# Fitting a minibinder to superoxide dismutase

How does a small helical protein hold on to a surface that is partly oily and partly polar? This site on superoxide dismutase mixes aromatic and aliphatic side chains with a charged lysine and exposed backbone groups. Covering the oily parts releases ordered water, but any polar group buried along the way needs a new partner.

The changes in binding described here, like the structures behind them, are a computational model's predictions rather than observations.

Target sequence: MDVHDLLSNLDQVPEAKRQAVINNGGGHANHSLFWSIMSPNGGELGGEIAAAITSTFGSHEAAKEQFVTAATTRFGSGWAWLVLGDSGLEIYSTANQDSPIMQGHTPLLGVDVWEHAYYLKYQNLRPAYVEAWTNVINWTRVNELYIANA

Starting binder, 63 residues: LDERKELIAALAINRYFKKNPGKTFRDLTIEEMKRALREAGFIGDYSEEDVERILKAFKEALQ

Backbone model:
């Protein structure tokens, strides 16, 4: 059973092991996605994901503001996400290594806001880190994920 | 200095240190930075000059 199947079916995992599955499985899924949707060359938002973002949030700028807010207001360690949810695109944050997969959602991108992820360059300046991070999103890859799952 | 390359390099170095307990930023080498970038999948996006400049900038900022 792969990590996605485990996270999707936590109620079938013995209760005593569920938190370990979340920590290790969620951590693996979260970081695998994180590294897969970044590019040091950035990318231009376009394609079907751009249209979906505008339709859902009103504009790229409105979506970015909502994403930055989710990331910067997450108390403690966690992640902020753009997901394909039950009724379309959603933006929200999760604690620790919790994954949107646990809610039946498909993560399209996510930013790691555990302090040690950004401390080298940004120390305790999470808002500056998140703002800079939005510029390294590989929108081509995000669009591929959207198309495959929408 | 390209902020995007610097950000991803910082993230890749943090990932590398998590996998290599006992290493510190004080003595980070060019070869270790290249390894960090390679393991994170970004080595092809960085020239030798990029690696040298970014590592120097990181060490200066952390001093």
């Amino acid at each position: 059973m792969d990590v996605h199947d485990l996270l999707s079916n936590l109620d079938q995992v013995p209760e005593a092991k569920r938190q370990a599955v979340i920590n290790n499985g969620g951590g693996h899924a979260n970081h695998s996605l994180f590294w897969s949707i970044m590019s040091p060359n950035g990318g231009e938002l376009g394609g079907e994901i751009a249209a979906a973002i505008t339709s859902t949030f009103g504009s790229h700028e409105a979506a970015k503001e909502q994403f930055v807010t989710a990331a910067t207001t997450r108390f403690g360690s966690g992640w902020a996400w753009l997901v394909l949810g039950d009724s379309g695109l959603e933006i929200y944050s999760t604690a620790n290594q919790d994954s949107p997969i646990m809610q039946g959602h498909t993560p399209l991108l996510g930013v790691d806001v555990w302090e040690h992820a950004y401390y080298l360059k940004y120390q305790n300046l999470r808002p500056a880190y998140v703002e800079a991070w939005t510029n390294v999103i590989n929108w081509t890859r995000v669009n591929e994920l959207y198309i495959a799952n929408a | 200095l390209d902020e995007r390359k610097e950000l991803i390099a910082a993230l890749a170095i943090n990932r590398y240190f998590k996998k290599n307990p006992g290493k510190t930023f004080r003595d980070l080498t060019i070869e270790e930075m290249k390894r960090a970038l390679r393991e994170a999948g970004f080595i092809g996006d960085y020239s030798e000059e990029d690696v040298e400049r970014i590592l120097k900038a990181f060490k200066e900022a952390l001093q």

Each round makes several swaps in the parent sequence, the best design so far. Swaps always refer to the binder, whose first helix supplies most of the starting interface.

## Round 1: L7A + A40G

Binder Leu7, in helix 1, sits among target Tyr122, Tyr129, Ala132, Trp133 and Val136, while binder Ala40, in helix 2, meets target Trp35. What happens when both shrink?

Result: The predicted loss is large, and the binder can no longer be placed reliably. Removing nonpolar bulk probably leaves a gap, and glycine may also loosen helix 2.

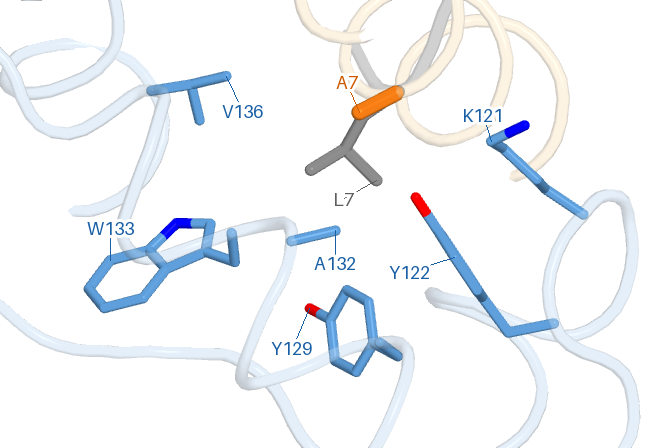
L7A near target Tyr122, Tyr129 and Trp133, with the old side chain gray, the new one orange and target residues blue. In every panel, a dashed line is a polar contact in that particular model; some don't hold up in repeat predictions, and the text doesn't count them.

## Round 2: E3Q + R4M + K18Q + D45L

In binder helix 1, Glu3 grazes target Lys121, Arg4 lies against target Asn135 and Val136, and Lys18 brushes target His116. The binder's loop residue Asp45 touches target Pro40 and hydrogen-bonds to Asn41. How does removing these four charges play out?

Result: The modelled interface deteriorates sharply. Binder Gln18 gains a hydrogen bond to target His116 and Met4 keeps arginine's neighbours, but Leu45 cannot keep the Asn41 bond and binder Tyr46 leaves target Pro40. A looser loop may contribute.

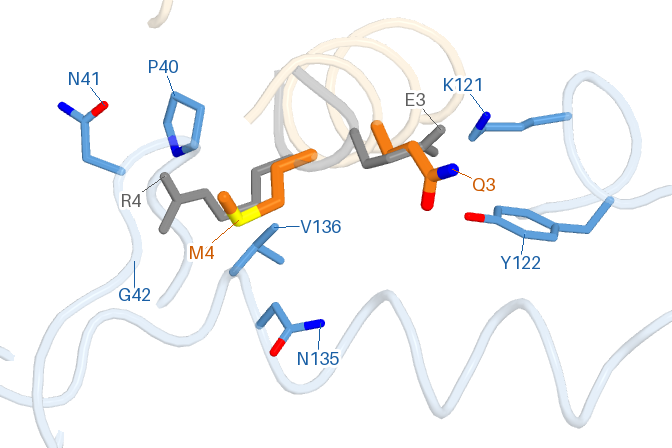
R4M and E3Q with target Lys121, Asn135 and Val136.

## Round 3: N14D + S47T

Binder Asn14, in helix 1, hydrogen-bonds to the backbone of target His116 and Ala117, while binder Ser47, in a loop, has no lasting partner. Does trading the amide for an acid matter?

Result: The pair is predicted to be tolerated, and the parent sequence stays. Asp14 only skims those target residues, and Thr47 stays free. The contacts do not explain why losing the bonds costs so little.

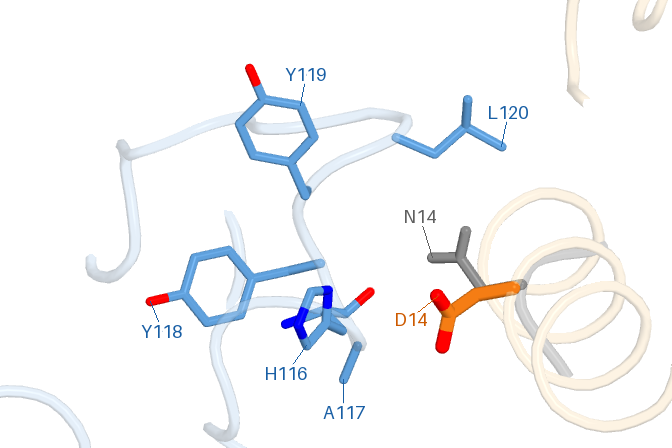
N14D beside target His116 and Ala117.

## Round 4: E3Q + R4N + I8H + D45V

Binder Ile8, in helix 1, rests against target Met38, Ser39, Pro40 and Val136. What if it becomes histidine while binder Glu3, Arg4 and Asp45 again lose their charges?

Result: The design is far inferior by the score, with no dependable bound arrangement. A polar ring may suit isoleucine's largely nonpolar seat poorly, though any of the swaps could be responsible.

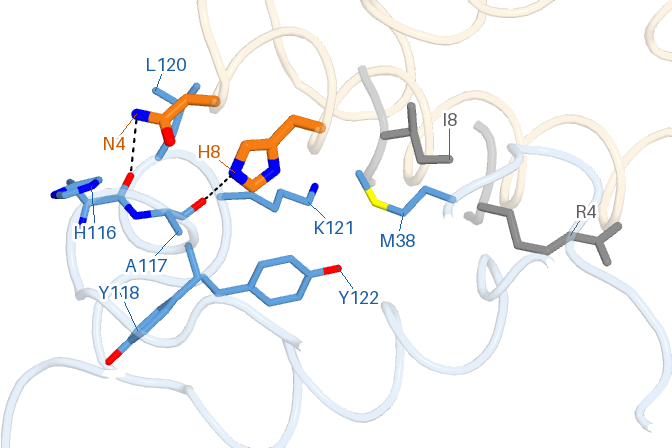
I8H and R4N with target Met38, Tyr118 and Leu120.

## Round 5: N14E + A40V

Binder Asn14 bonds to the target backbone at His116 and Ala117, and binder Ala40 touches target Trp35. What do larger side chains do here?

Result: The modelled interface improves, and this becomes the parent sequence. Glu14 lies against target Ala117 and Leu120 and bonds to the Leu120 backbone. Val40 stays on Trp35, and binder Arg4 gains a bond to the backbone of target Asn135. Glutamate's reach, valine's extra nonpolar surface or both may help.

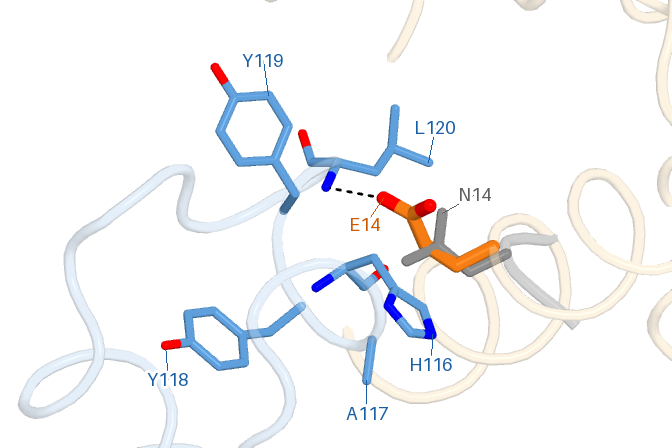
N14E beside target Ala117 and Leu120.

## Round 6: R4E + L7M + A10H + D45Y

Binder Arg4 now touches target Pro40, Gly42 and Val136 as well as bonding to Asn135. Binder Leu7 fills its aromatic pocket, Ala10 meets target Lys121, and Asp45 bonds to target Asn41. How does replacing them all fare?

Result: The modelled interaction gets weaker. Met7 keeps the pocket, His10 adds target Leu120, and Tyr45 covers target Pro40 and Asn41. However, the hydrogen bonds from positions 4 and 45 vanish, as does a salt bridge from binder Glu3 to Lys121. These polar losses may outweigh the added contact.

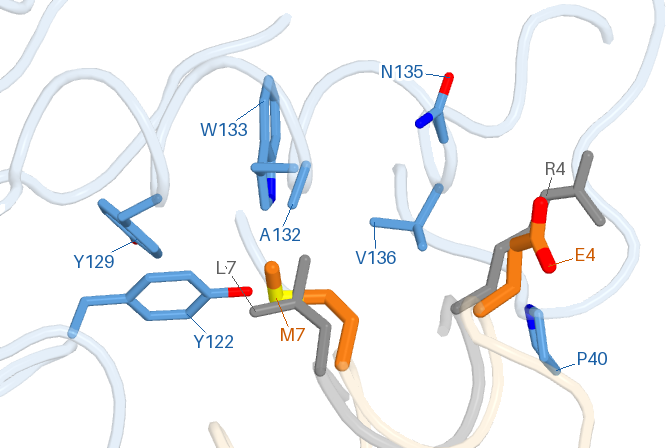
L7M and R4E with target Pro40, Trp133 and Val136.

## Round 7: E14K + F25M

Binder Glu14 bonds to the backbone of target Leu120, a residue that binder Phe25 also touches from a loop. What follows from reversing the charge and removing the ring?

Result: The modelled interaction is about as strong as before, so neither swap is kept. Lys14 merely brushes target His116 and Ala117, and Met25 finds no steady partner. Those Leu120 contacts seem dispensable in this setting.

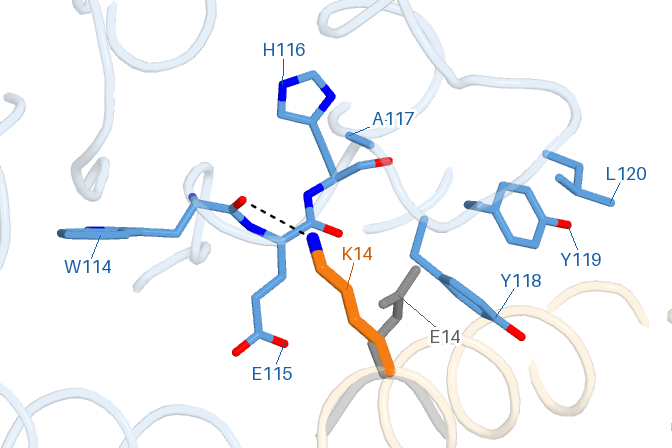
E14K near target His116, Ala117 and Leu120.

## Round 8: R4W + E6Y + A10Q + L11M

Along binder helix 1, Arg4 bonds to target Asn135, Glu6 forms a salt bridge with target Lys121, and Ala10 touches that same lysine. Binder Leu11 nestles among target Phe34, Trp35, Met38 and Tyr129. How does this face respond to remodelling?

Result: The swaps are predicted to be severely damaging, and no trustworthy pose emerges. Crowding and removal of the salt bridge are plausible causes that cannot be separated.

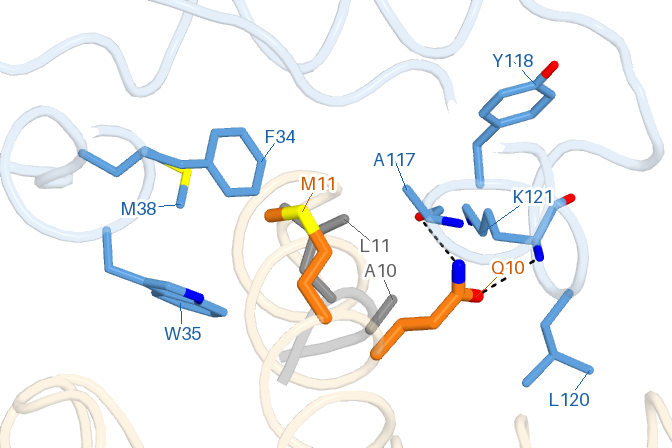
L11M and A10Q with target Phe34, Trp35, Met38 and Lys121.

## Round 9: K5L + R15I

In helix 1, binder Lys5 just reaches target Pro40 and Asn41, and binder Arg15 leans on target Trp35. What happens when both turn hydrophobic?

Result: A large predicted loss follows. Leu5 settles on Pro40 and Ile15 retains Trp35, but the binder loses Glu3's salt bridge, Asp45's hydrogen bond and Tyr46's contact with Pro40. The cost may lie in these indirect changes.

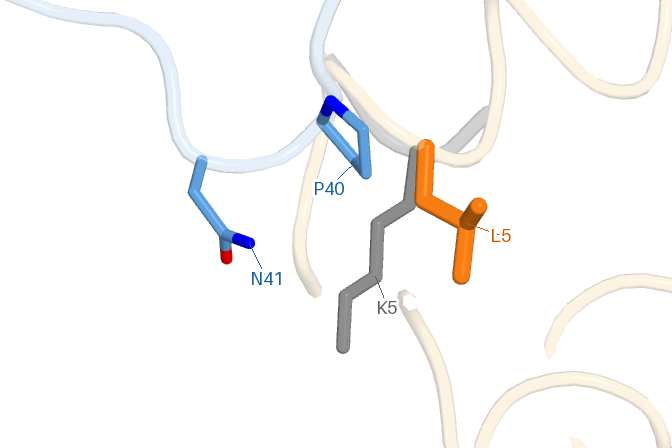
K5L beside target Pro40 and Asn41.

## Round 10: L7F + A12W

Binder Leu7 occupies the pocket lined by target Tyr122, Tyr129 and Trp133, while binder Ala12, on the same helix, hardly reaches target Trp35. Do aromatic rings suit these aromatic neighbours?

Result: The variant is inferior by the score. Phe7 keeps leucine's partners and Trp12 meets Trp35, yet binder Glu3 loses its salt bridge to target Lys121. The extra bulk may shift the helix.

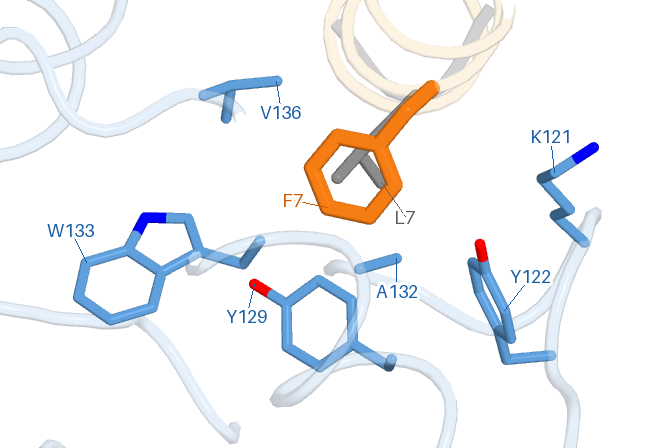
L7F among target Tyr122, Tyr129 and Trp133.

## Round 11: E48D + L62N

In binder helix 3, Glu48 has no regular target contact and Leu62 touches target Leu120. What comes of shortening the first and making the second polar?

Result: The modelled interface holds level, and the parent sequence is retained. Asp48 stays free, while Asn62 hydrogen-bonds to the Leu120 backbone, perhaps offsetting the lost nonpolar contact.

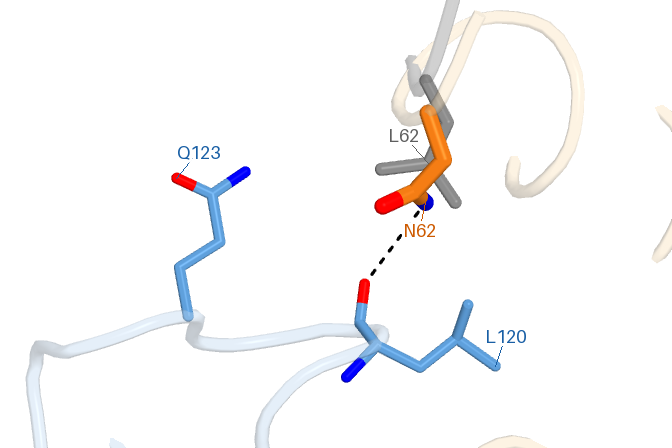
L62N near target Leu120 and Gln123.

## Round 12: E3P + E14D + D45Y + A61E

Binder Glu3 pairs with target Lys121, Glu14 bonds to target Leu120, and Asp45 bonds to target Asn41. Binder Ala61, in helix 3, has no steady partner. What does rearranging the acidic groups do?

Result: The combination is predicted to be advantageous and becomes the parent sequence. Asp14 bonds to the backbone of both target Tyr119 and Leu120. Pro3 gives up the salt bridge, Tyr45 rests on target Pro40, and Glu61 grazes Lys121.

Elsewhere, binder Arg4 moves its backbone bonding to target Pro40 and Asn41, Leu11 gains target Tyr118, and Leu7 leaves target Tyr122. Carboxylates accept hydrogen bonds well from backbone NH groups, but Asp14 makes none of these in round 3, so its fit probably depends on the surrounding swaps.

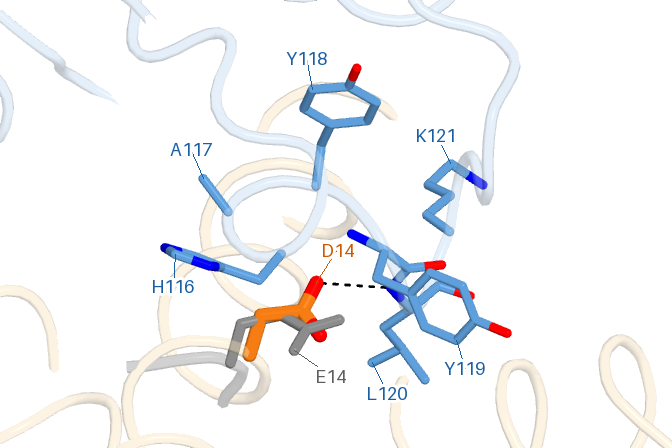
E14D beside target Ala117, Tyr119 and Leu120.

## Round 13: R4M + V40I

Binder Arg4 bonds to the backbone of target Pro40 and Asn41, and binder Val40 touches target Trp35. How do two greasier side chains compare?

Result: The modelled interface deteriorates. Ile40 keeps Trp35, while Met4 touches target Pro40 and Val136 without hydrogen bonds. Methionine mimics arginine's stalk but lacks its donor groups, a likely though unisolated cause.

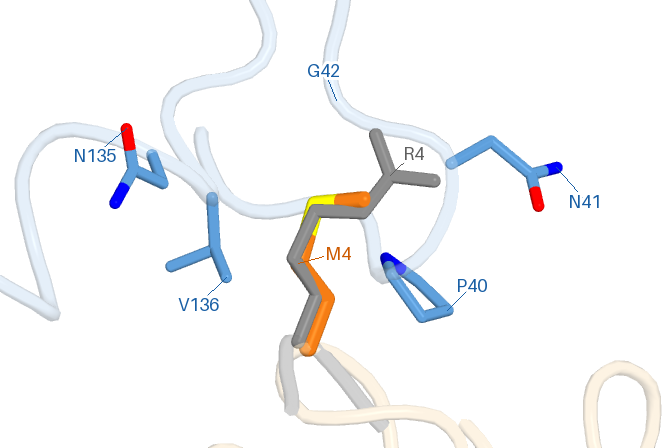
R4M with target Pro40, Asn41 and Val136.

## Round 14: L7D + D14P + Y45V + F58M

Binder Leu7 sits against target Trp133 and its neighbours, Asp14 holds the target backbone, Tyr45 covers target Pro40, and Phe58 reaches target Leu120 from helix 3. What happens when all four change?

Result: The modelled interaction gets much weaker, and the binder's position becomes uncertain. Burying aspartate in a nonpolar pocket is probably costly, and proline may both kink helix 1 and forfeit Asp14's bonds.

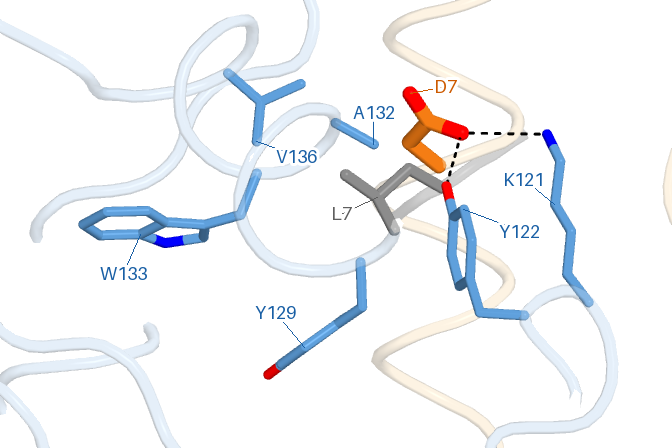
L7D with target Tyr129, Trp133 and Val136.

## Round 15: K5Y + D14E + K18E + L62N

Binder Lys5 skims target Pro40, Asp14 bonds to target Tyr119 and Leu120, Lys18 lies against target His116, and Leu62 touches target Leu120. Where does this mixture leave the design?

Result: There is no clear predicted gain or loss, and nothing carries forward. Tyr5 covers Pro40 and bonds to target Asn41, and Glu18 keeps His116. Glu14 loses the Tyr119 bond, Asn62 scarcely reaches Leu120, and binder Arg15 moves from target Trp35 to His31. These changes may cancel.

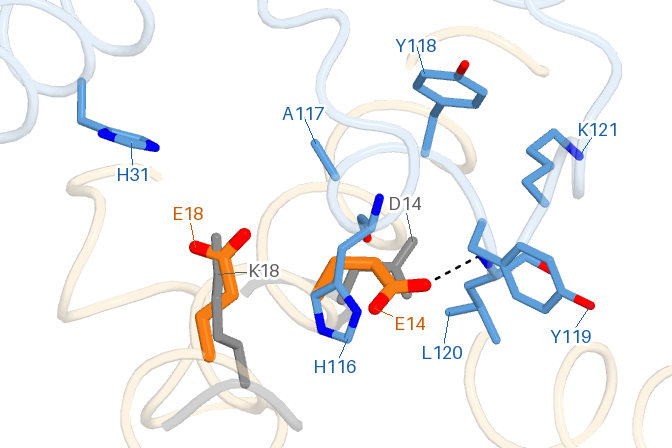
D14E and K18E near target His116, Tyr119 and Leu120.

## Round 16: K5Y + F25L

Binder Lys5 still only skims target Pro40, and binder Phe25 touches target Leu120. How does tyrosine fare alongside a smaller loop residue?

Result: This design is superior by the score and becomes the parent sequence. Tyr5 lies against Pro40 and hydrogen-bonds to target Asn41, which binder Arg4 releases. Leu25 keeps Leu120, while binder Leu7 loses target Tyr129. Aromatic rings sit well against proline, so tyrosine plausibly helps, although Leu25 may share the credit.

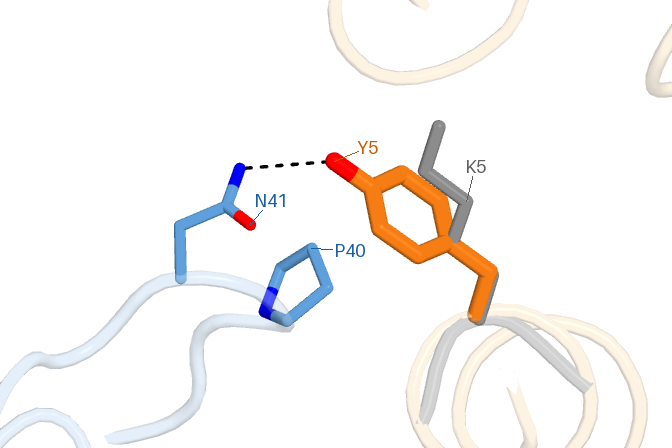
K5Y beside target Pro40 and Asn41.

## Round 17: L11Y + F58L

Binder Leu11 is surrounded by target Phe34, Trp35, Met38, Tyr118 and Tyr129, and binder Phe58 meets target Leu120. What if one gains a ring and the other loses one?

Result: The outcome is a predicted loss. Tyr11 bonds to target His31 and Asp112 but abandons Met38, Tyr118 and Tyr129, and Leu58 only grazes Leu120. The new hydrogen bonds apparently fail to repay the lost nonpolar fit.

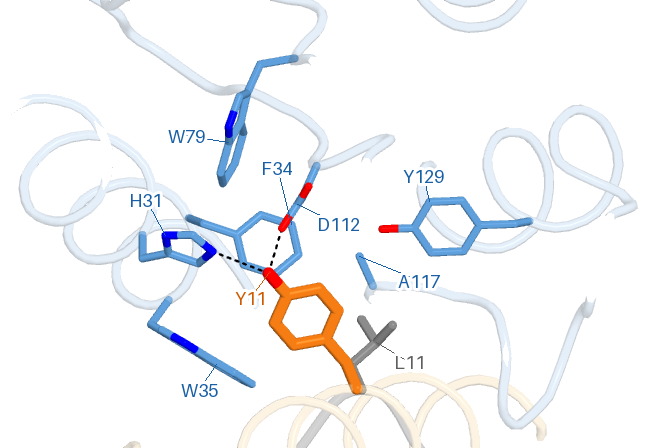
L11Y among target His31, Phe34, Trp35 and Asp112.

## Round 18: D14N + I43E

Binder Asp14 bonds to the backbone of target Tyr119 and Leu120, while binder Ile43, in a loop, has no lasting target contact. What does restoring asparagine do alongside a new loop charge?

Result: The pair is predicted to be damaging. Asn14 still touches Leu120 but bonds to the backbone of target Ala117 instead, and binder Leu11 loses target Tyr118. Aspartate's bonding may suit this parent sequence better, though Glu43 could matter despite staying clear of the target.

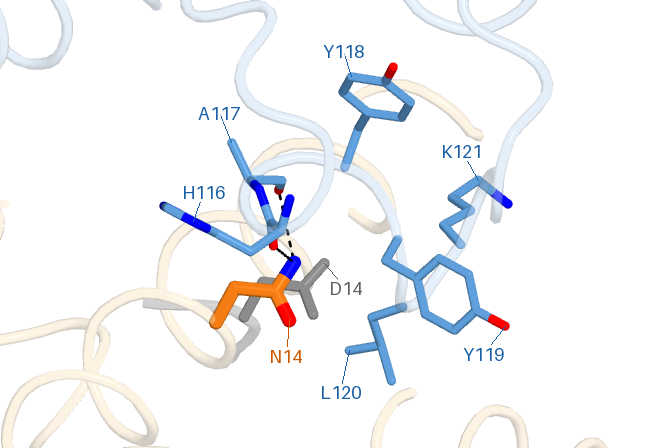
D14N near target Ala117, Tyr119 and Leu120.

## Round 19: R4T + I13F + F42E + Y45M

Binder Arg4 bonds to target Pro40, and Ile13 touches target Leu120. In the binder's loop, Phe42 spans target Trp35, Met38 and Pro40, and Tyr45 also meets that proline. How does the interface take these replacements?

Result: The modelled interface deteriorates greatly. Phe13 and Met45 keep their predecessors' partners, but Thr4 lacks the backbone bond and Glu42 retains only Trp35. Binder Leu11 also leaves target Phe34, and Leu25 leaves Leu120. Placing a charge on a nonpolar patch probably contributes.

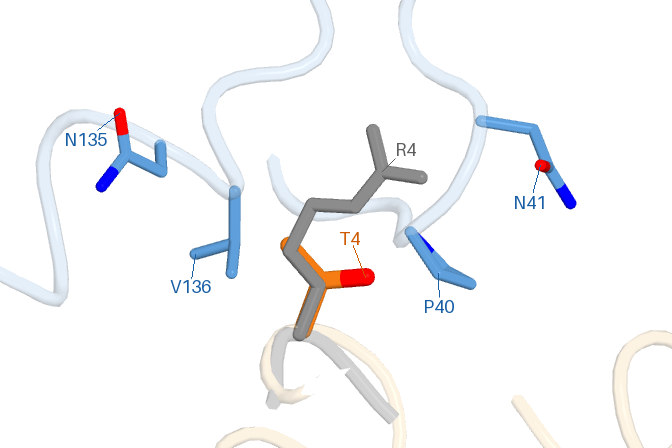
R4T with target Pro40, Asn135 and Val136.

## What the target wants

The best design comes from round 16 and is far superior to the start by the score, with a confidently predicted interface. It carries E3P + K5Y + N14D + F25L + A40V + D45Y + A61E.

Final sequence: LDPRYELIAALAIDRYFKKNPGKTLRDLTIEEMKRALREVGFIGYYSEEDVERILKAFKEELQ

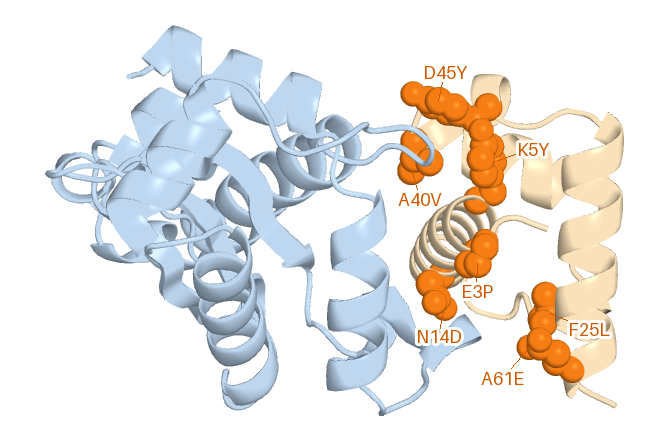
The final complex, with the target pale blue, the binder pale orange and side chains that differ from the start as orange spheres.

Because no swap is tested alone, preferences at single positions remain inferences. The predictions favor an aliphatic core on binder helix 1: Leu7 against target Ala132, Trp133 and Val136, Ile8 against target Pro40 and Val136, and Leu11 against target Phe34, Trp35 and Met38. Around it, binder Val40 and Phe42 cover target Trp35, while binder Ile13, Leu25 and Phe58 surround target Leu120.

At the edges, they favor side chains that reach specific polar groups. Binder Arg4 bonds to the target backbone, and every design replacing it fares worse. Binder Tyr5 and Tyr45 flank target Pro40, with Tyr5 bonding to target Asn41, and binder Glu6 pairs with target Lys121. An acid at binder position 14 can engage the backbone at target Leu120, although its benefit depends on context and lysine is tolerated in one pairing.

The predictions disfavor designs that shrink, enlarge or charge binder Leu7, put polar groups at binder positions 8, 11 or 42, or trade Arg4's hydrogen bonding for hydrophobic contact alone.